How can a small protein grip a surface made mostly of helices, where oily side chains lie among charged and polar ones? It has to cover the oily patches without crowding them or stranding a charge. The target here is a YbaB/EbfC family nucleoid-associated protein from Dactylosporangium, and the binder is a 67-residue minibinder.

Target: MDPDRIVEDALRQMRAVEDFQRRSAAMVGRGEALGGLVTAEARGDGGLSAITIDPRAMRSSSQEIGEATLAAARAAIEDLQQQTMAAMQEVVGGEVMDALTGKADPTKLMAEAEQKFRMSADDALAEIDKLRRQGGF

Starting binder: RRRDRSRRRLRRLLRVIELFFREARENPPRADRSPPDFFYAFQSGSGAATGFVKASSLANRYLRHLP

Predicted complex (target, then binder):
């Protein structure tokens, strides 16, 4: 593979991760409880950003409203995590997602990925040196 | 010449990527924490979480064609 293409592809991928990071920070998760009378929103970059309690919820006790609020908030956070995980899997692939979700050892994944990268880079450098020698003779 | 510039660019990239891998190994996602903590750190711009994702994504994308 052309070393200039390797460099450009790597830089493109790193920018794609940064673009995804910005998009994920702006994601919103939503949850509800008490039959939809209590809703919550969670943002990737700021935690819970909204709680809305319909006036009809006031027929419930203050304890019931508190519990519904907690349930809506938990659901909003879970919804946000599911959106983020789905989008991240599209960007980084299943092996990284396995490490992030506890199905694989992240330290082992990193060591294996680094070894593969170094082998590919060594092959590319050797090919450049081979072409340089052929061009010189 | 063009090949010399390409070698220097590739070597520079290798140093950057090796630093990302080193940071990721020294600051892994904590095994005793749930995945949501890592996603929050990444979304908040944590350098360690960002470096881990960049290193992993780059390695998988770049080496997809190798056994």
């Amino acid at each position: 593979m052309d070393p200039d293409r390797i460099v450009e592809d790597a830089l493109r991928q790193m920018r794609a991760v940064e673009d995804f990071q910005r998009r994920s920070a702006a994601m919103v998760g939503r949850g509800e409880a008490l039959g939809g009378l209590v809703t919550a929103e969670a943002r990737g970059d700021g935690g819970l950003s909204a709680i809305t309690i319909d006036p009809r919820a006031m027929r419930s006790s203050s304890q019931e409203i508190g519990e519904a609020t907690l349930a809506a908030a938990r659901a909003a956070i879970e919804d946000l995590q599911q959106q983020t995980m789905a989008a991240m899997q599209e960007v980084v692939g299943g092996e990284v997602m396995d490490a992030l979700t506890g199905k694989a050892d992240p330290t082992k994944l990193m060591a294996e990925a680094e070894q593969k990268f170094r082998m590919s880079a060594d092959d590319a450098l050797a090919e450049i040196d081979k072409l340089r020698r052929q061009g010189g003779f | 010449r063009r090949r010399d510039r390409s070698r220097r660019r590739l070597r520079r990239l290798l140093r950057v990527i090796e630093l990302f891998f080193r940071e990721a190994r020294e600051n892994p996602p904590r095994a005793d924490r749930s995945p949501p903590d890592f996603f929050y750190a990444f979304q908040s711009g944590s350098g360690a979480a960002t470096g881990f994702v960049k290193a992993s994504s780059l390695a998988n994308r770049y080496l997809r064609h190798l056994p």

All structures and binding effects below come from a predictive model, and none has been measured. Binder residues are given by position, while names such as F117 always belong to the target. Each round modifies, and is compared with, the best design so far.

Problem: What follows from A to P at position 31, in a loop, and Q to R at position 43, in helix 2?

Solution: The pair is predicted to boost binding and is kept. Proline reaches target L100, where alanine had no steady partner. Arginine retains glutamine's hydrogen bond to T84, touches L80, and bonds to the backbone of G44 instead of S24. Either swap could be responsible.

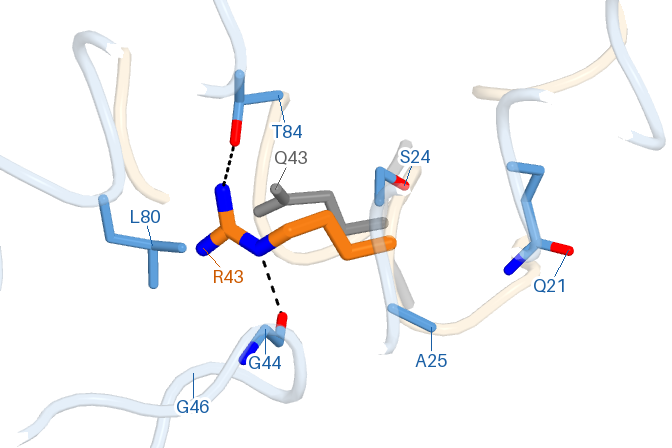
Q to R at position 43 near target S24, G44, L80 and T84, with the old side chain gray, the new one orange and target residues blue. Only one of the repeated predictions is pictured each time, with dashes for its possible hydrogen bonds; only those that persist from model to model count as bonds in the text.

Problem: How does the design fare with F to L at position 42 and S to F at position 57, in helix 3?

Solution: Predicted binding is weaker, and both are dropped. The ring at position 42 lay against target F20 and M88, and the serine hydrogen-bonded to Q13. The model cannot place the variant reliably, so its contacts offer no explanation.

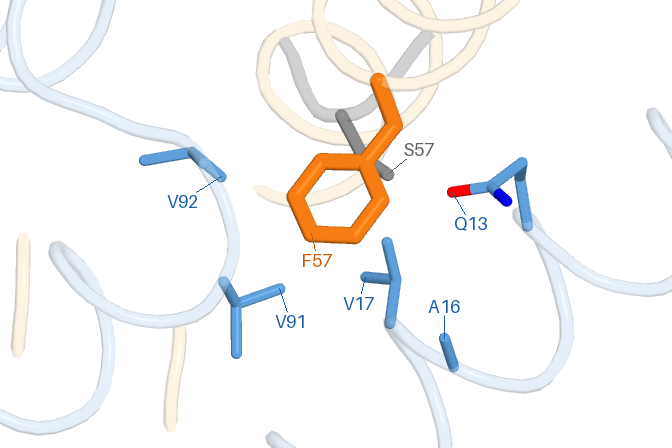
S to F at position 57, with target Q13, A16, V17, V91 and V92.

Problem: What about S to D at position 57 and A to S at position 59?

Solution: This is computed to be unfavorable and is discarded. Aspartate loses the hold on target Q13, the new serine hydrogen-bonds to E18, and the binder shifts. Both replacements at position 57 accompany setbacks, hinting that serine suits it.

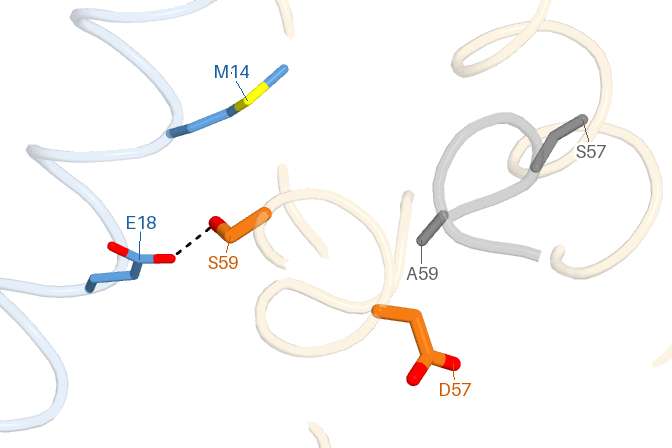
S to D at position 57 and A to S at position 59 near target M14 and E18, with the old binder overlaid on the new pose.

Problem: Helix 3 takes S to E at position 56, L to Y at position 58 and R to K at position 61. What results?

Solution: The variant is less likely to bind, by the model, and is set aside. Glutamate puts a charge against oily target V96 and L109, a plausible cost. Tyrosine trades A10 for Q13 and M14, and lysine lacks arginine's salt bridge to D9.

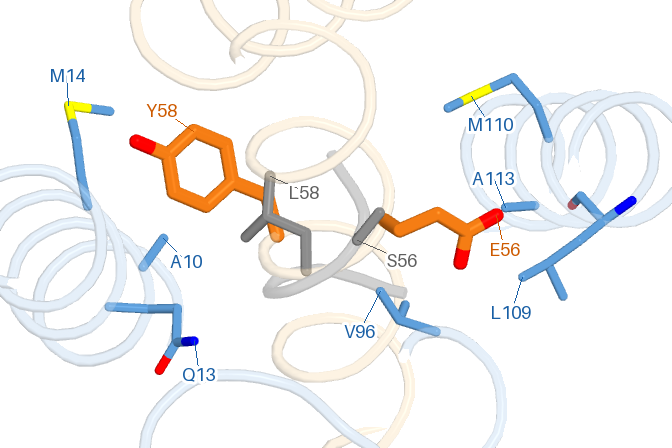
S to E at position 56 and L to Y at position 58, with target A10, Q13, M14, V96 and L109.

Problem: What comes of P to F at position 36 and Y to F at position 62?

Solution: Predicted binding is stronger, and both carry forward. The ring at position 36 rests on target Q81, which proline only grazed. Position 62 sheds its hydroxyl and moves from F117 to I6, D9 and A10. More nonpolar contact may explain the gain, though neither swap is isolated.

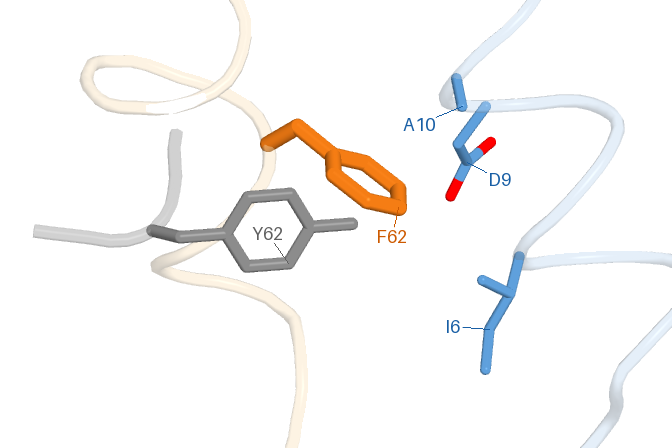
Y to F at position 62 near target I6, D9 and A10, with the old binder overlaid on the new pose.

Problem: How does the model judge K to R at position 54 with S to I at position 56?

Solution: The pair is predicted to be helpful and is adopted. Isoleucine meets target L109, M110 and A113, a hydrophobic match, where serine touched V92 and V96. Arginine gives up lysine's salt bridge to E18 and finds no steady partner. That suggests, without proving, that isoleucine supplies the benefit.

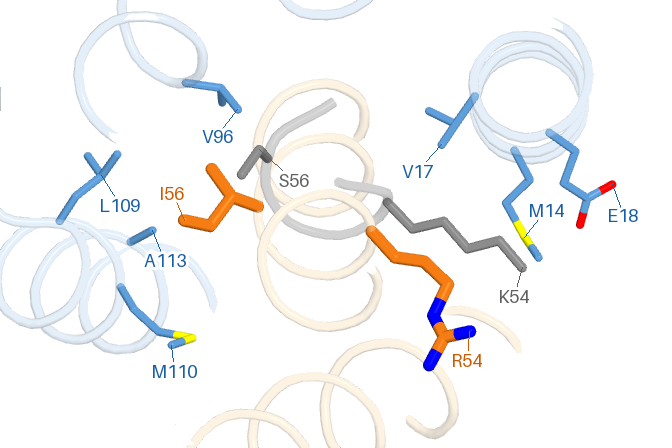
K to R at position 54 and S to I at position 56, with target E18, V96, L109, M110 and A113.

Problem: What happens with R to L at position 7, in helix 1, and H to D at position 65, in helix 3?

Solution: The swaps are predicted to diminish binding and are not kept. Leucine retains target I128 and L131 and exchanges R132 for P3. Histidine lay along R5 and I6 and hydrogen-bonded to D9. Aspartate forms a salt bridge with R5 but may be repelled by D9.

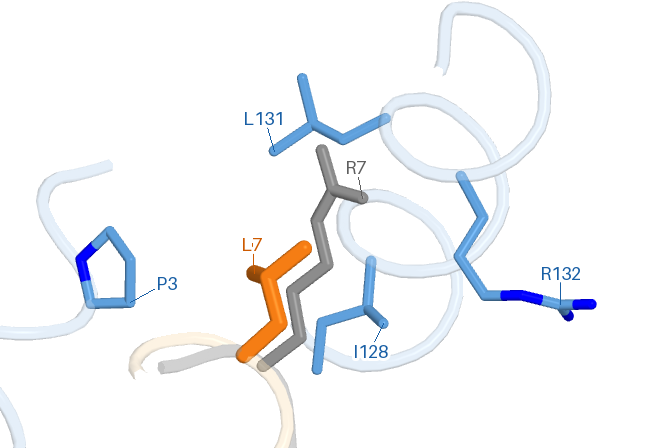
R to L at position 7, with target P3, I128, L131 and R132.

Problem: What if R to L at position 7 comes with D to I at position 32 and L to V at position 63?

Solution: This set is computed to be favorable and becomes the best design so far. Leucine again joins oily target P3, I128 and L131, removing a positive charge near R132. In the loop, isoleucine leans on L100 and makes a backbone-to-backbone hydrogen bond with it, where aspartate had no stable contact. Valine keeps leucine's contact with K116. Credit cannot be divided, but position 65 now seems the likelier cause of the previous setback.

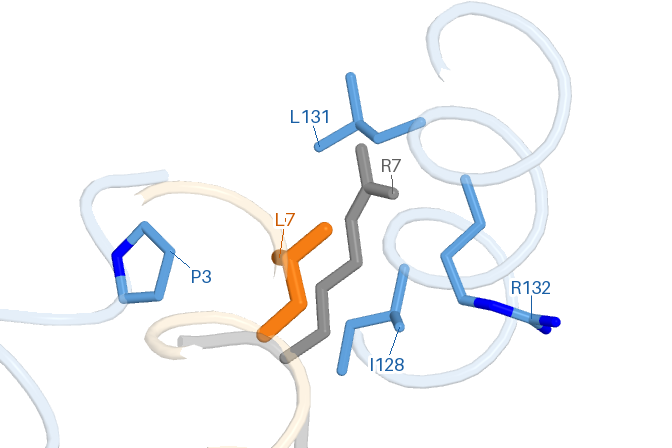
R to L at position 7, beside target P3, I128, L131 and R132.

Problem: What is the effect of F to W at position 52 and F to Q at position 62?

Solution: Predicted binding is far weaker, and both are rejected. Tryptophan touches the same oily target patch, from V96 to M110. The ring at position 62 had by now settled among I6, F117, S120, A121 and A124, whereas polar glutamine reaches only I6 and A10. That lost coverage is the likelier cause.

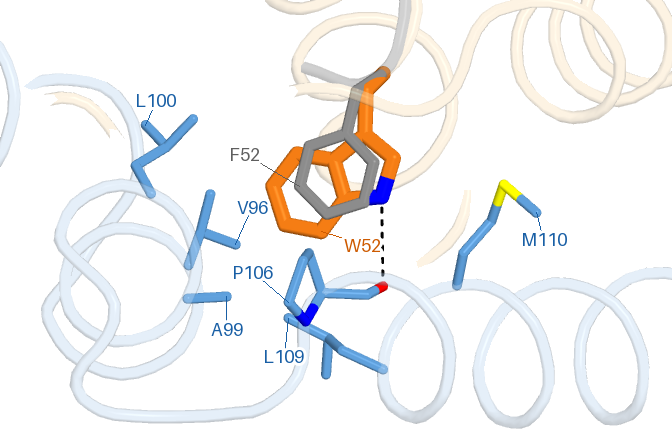
F to W at position 52, with target V96, A99, L100, P106, L109 and M110.

Problem: How do I to A at position 17, in helix 1, and Y to F at position 40 turn out?

Solution: They are predicted to diminish binding sharply and are dropped. Alanine still touches target F117, though with much less surface than isoleucine, and position 40 has no steady contact either way. Poorer filling is plausible, but the contacts alone do not explain so large a fall.

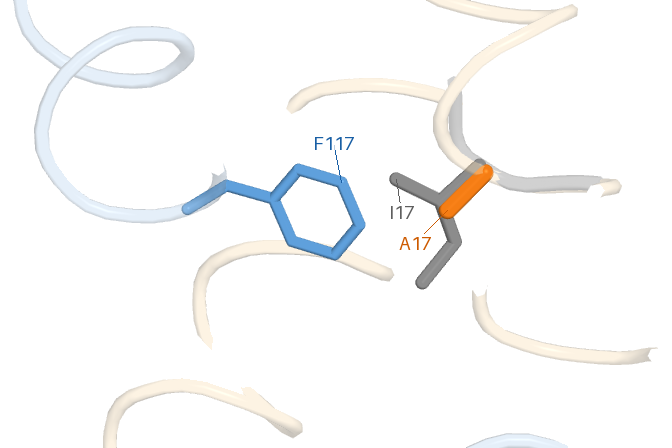
I to A at position 17, beside target F117.

Problem: What about L to Y at position 7 and P to T at position 35?

Solution: The pair is predicted to be harmless but no better, so it is not adopted. Tyrosine keeps leucine's partners and adds target F137. Threonine adds I77 and a hydrogen bond to Q81, which proline merely touched. Contacts fade at positions 3 and 38, perhaps offsetting these gains.

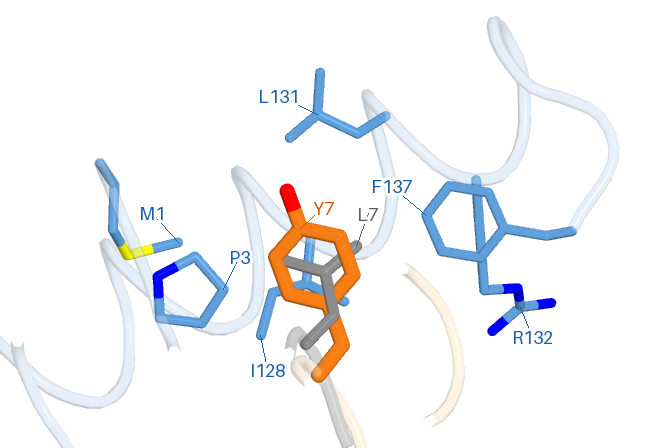
L to Y at position 7, with target P3, I128, L131 and F137.

Problem: What follows from I to P at position 56 and F to I at position 62?

Solution: The variant is much less likely to bind, by the model, and is discarded. Proline loses target L109 and A113 and, lacking a backbone NH, may disturb helix 3. Isoleucine only brushes I6 and F117, suggesting that position 62 needs more than oiliness.

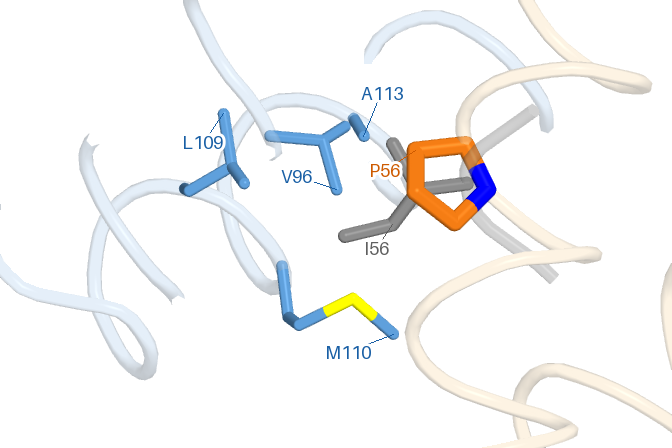
I to P at position 56, with target V96, L109, M110 and A113.

Problem: How does the design respond to F to L at position 52 and R to N at position 61?

Solution: The swaps are predicted to be harmful and are left behind. Leucine holds target L100 and M110 but lets go of V96, A99, P106 and L109, apparently too small for this patch. Neutral asparagine touches D9 without arginine's salt bridge.

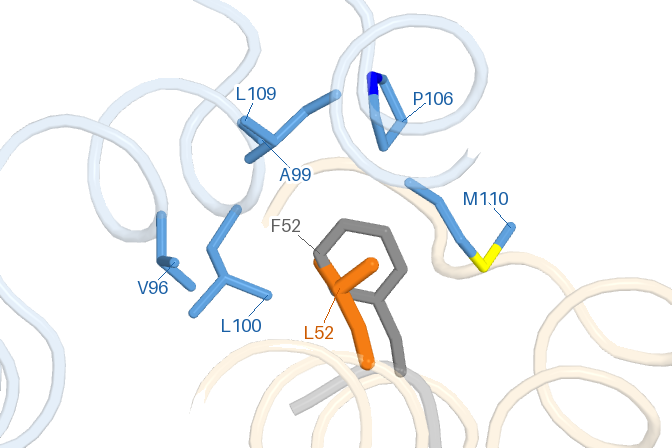
F to L at position 52, with target V96, A99, L100, P106, L109 and M110.

Problem: And if R to N at position 61 is paired with F to V at position 38?

Solution: Predicted binding is about the same, so nothing carries forward. Valine keeps target T84 and trades M85, M88 and M97 for F20. The salt bridge to D9 disappears again with no net cost, which points to position 52 as the previous round's trouble.

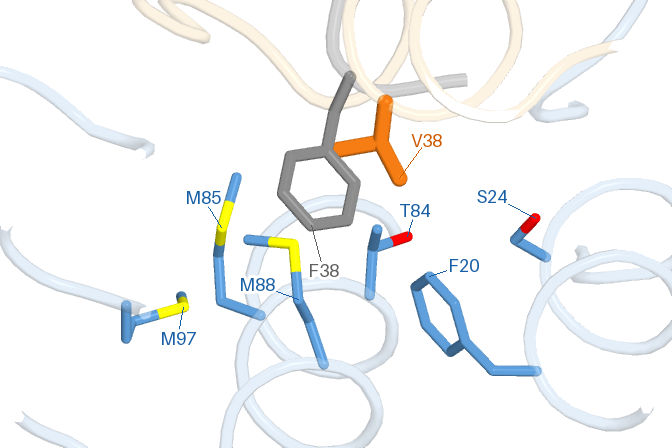
F to V at position 38, with target F20, T84, M85, M88 and M97.

Problem: What do I to L at position 17 and P to H at position 31 do?

Solution: They are computed to be unfavorable and are dropped. Leucine still meets target F117, but nearby position 14 loses F117 and A121. Histidine loses proline's faint contact with L100 and G102, and position 32 loses its backbone bond to L100. Each swap may unsettle a neighbor.

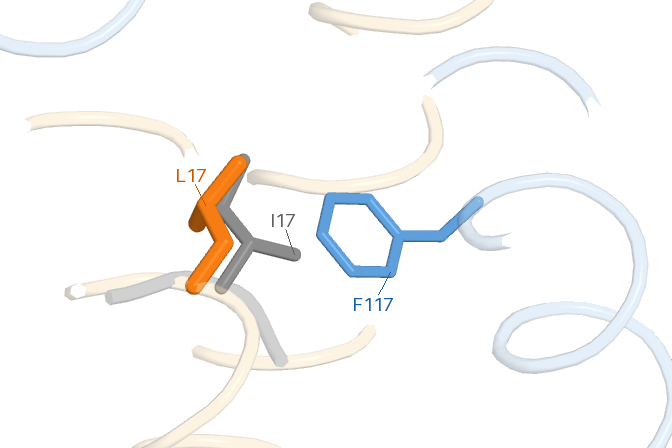
I to L at position 17, beside target F117.

Problem: What results from F to M at position 38 and F to H at position 62?

Solution: The pair is predicted to be very harmful and is rejected. Methionine keeps target T84 and M85 but loses M88 and M97. Histidine hydrogen-bonds to S120 yet abandons I6, A121 and A124. Since position 38 tolerated valine, the smaller, more polar ring at position 62 is the main suspect.

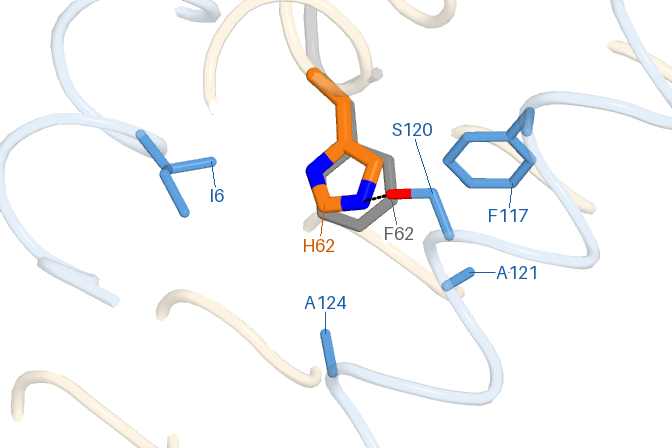
F to H at position 62, with target I6, F117, S120, A121 and A124.

Problem: What comes of S to P at position 6, P to V at position 31 and L to S at position 66?

Solution: Predicted binding hardly changes, and the best design so far stands. Proline touches target P3 and D4 without serine's hydrogen bond, and valine rests on T101 and G102. Serine at position 66 loses M1 and only skims S120. These edge positions appear forgiving.

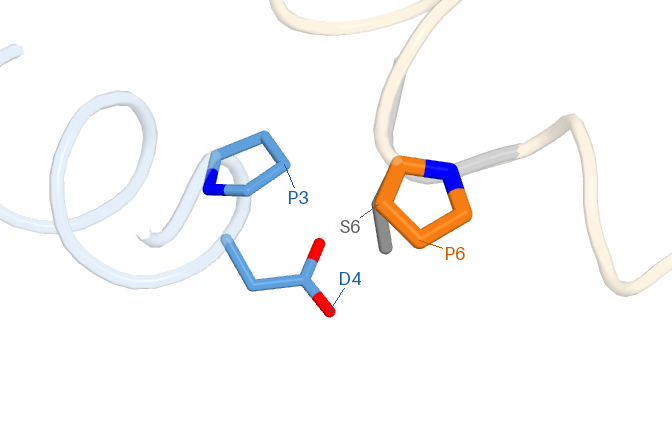
S to P at position 6, with target P3 and D4.

Problem: How about F to T at position 39, F to Y at position 42 and H to Y at position 65?

Solution: The set is predicted to diminish binding and is not kept. Threonine gains a hydrogen bond to the backbone of target G44 but leaves L80. Position 42 loses F20 and M88, and position 65 loses its hydrogen bond to D9. The new polar bond seemingly cannot repay these losses.

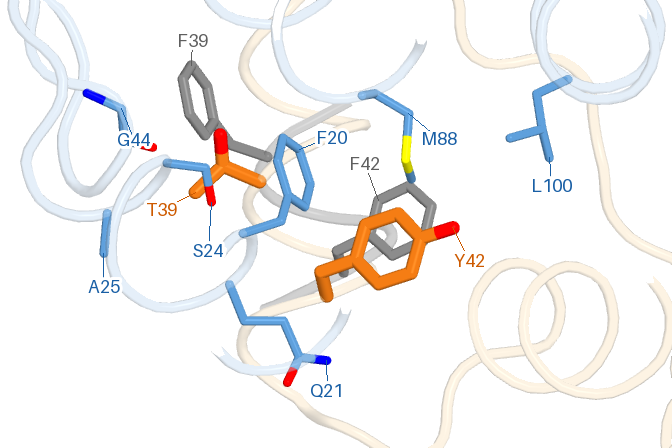
F to T at position 39 and F to Y at position 42, with target F20, Q21, S24, G44 and M88.

Problem: What happens with V to P at position 53 and R to F at position 61?

Solution: The swaps are computed to be strongly unfavorable and are discarded. Proline exchanges target V17, V92 and L100 for M88 and may distort helix 3. Phenylalanine lies against D9 and A10 with no salt bridge. Asparagine lost that bridge harmlessly, so the proline or the ring's bulk is the likelier cause.

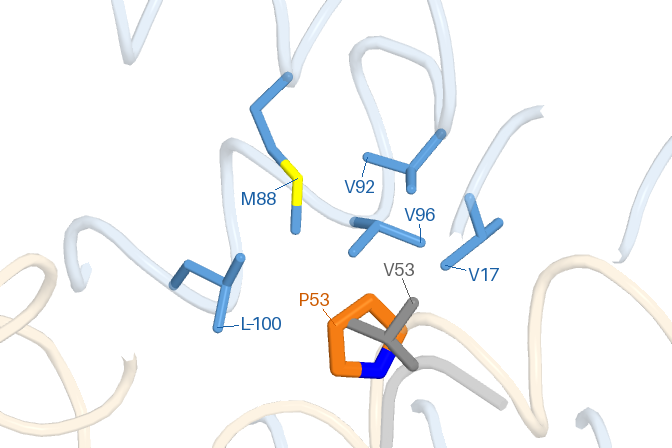
V to P at position 53, with target V17, M88, V92, V96 and L100.

The best design overall comes from round 8 and combines the swaps of rounds 1, 5, 6 and 8. Its predicted binding is far stronger than the starting design's, and its interface is modelled with confidence.

Final binder: RRRDRSLRRLRRLLRVIELFFREARENPPRPIRSPFDFFYAFRSGSGAATGFVRAISLANRFVRHLP

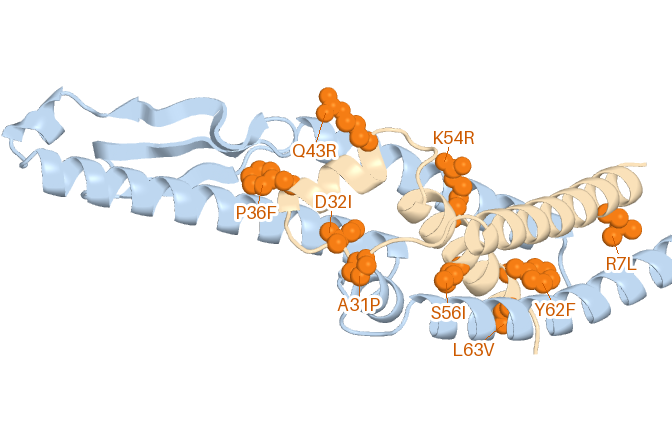
The whole final complex, with the target pale blue, the binder pale orange and side chains that differ from the start as orange spheres.

What does this target want? With the caution that swaps always came in groups, the predictions favor broad hydrophobic coverage. Helix 3 wants phenylalanine at position 62, between target I6 and F117, and a large ring at position 52, over the patch from V96 to M110. Branched oily side chains suit positions 53 and 56 beside it.

Elsewhere, the predictions favor isoleucine at position 17 against F117, leucine or tyrosine at position 7 against I128 and L131, and isoleucine at position 32 against L100. Phenylalanines at positions 36, 39 and 42 carry much of helix 2's contact. Among polar residues, serine at position 57 near Q13 and histidine at position 65 near D9 appear worth keeping, while the salt bridge from position 61 seems dispensable.

The predictions argue against proline at positions 53 and 56, smaller or polar residues at position 62, and acidic side chains beside D9 or the oily patch around L109. They also disfavor giving up hydrophobic coverage for a lone hydrogen bond.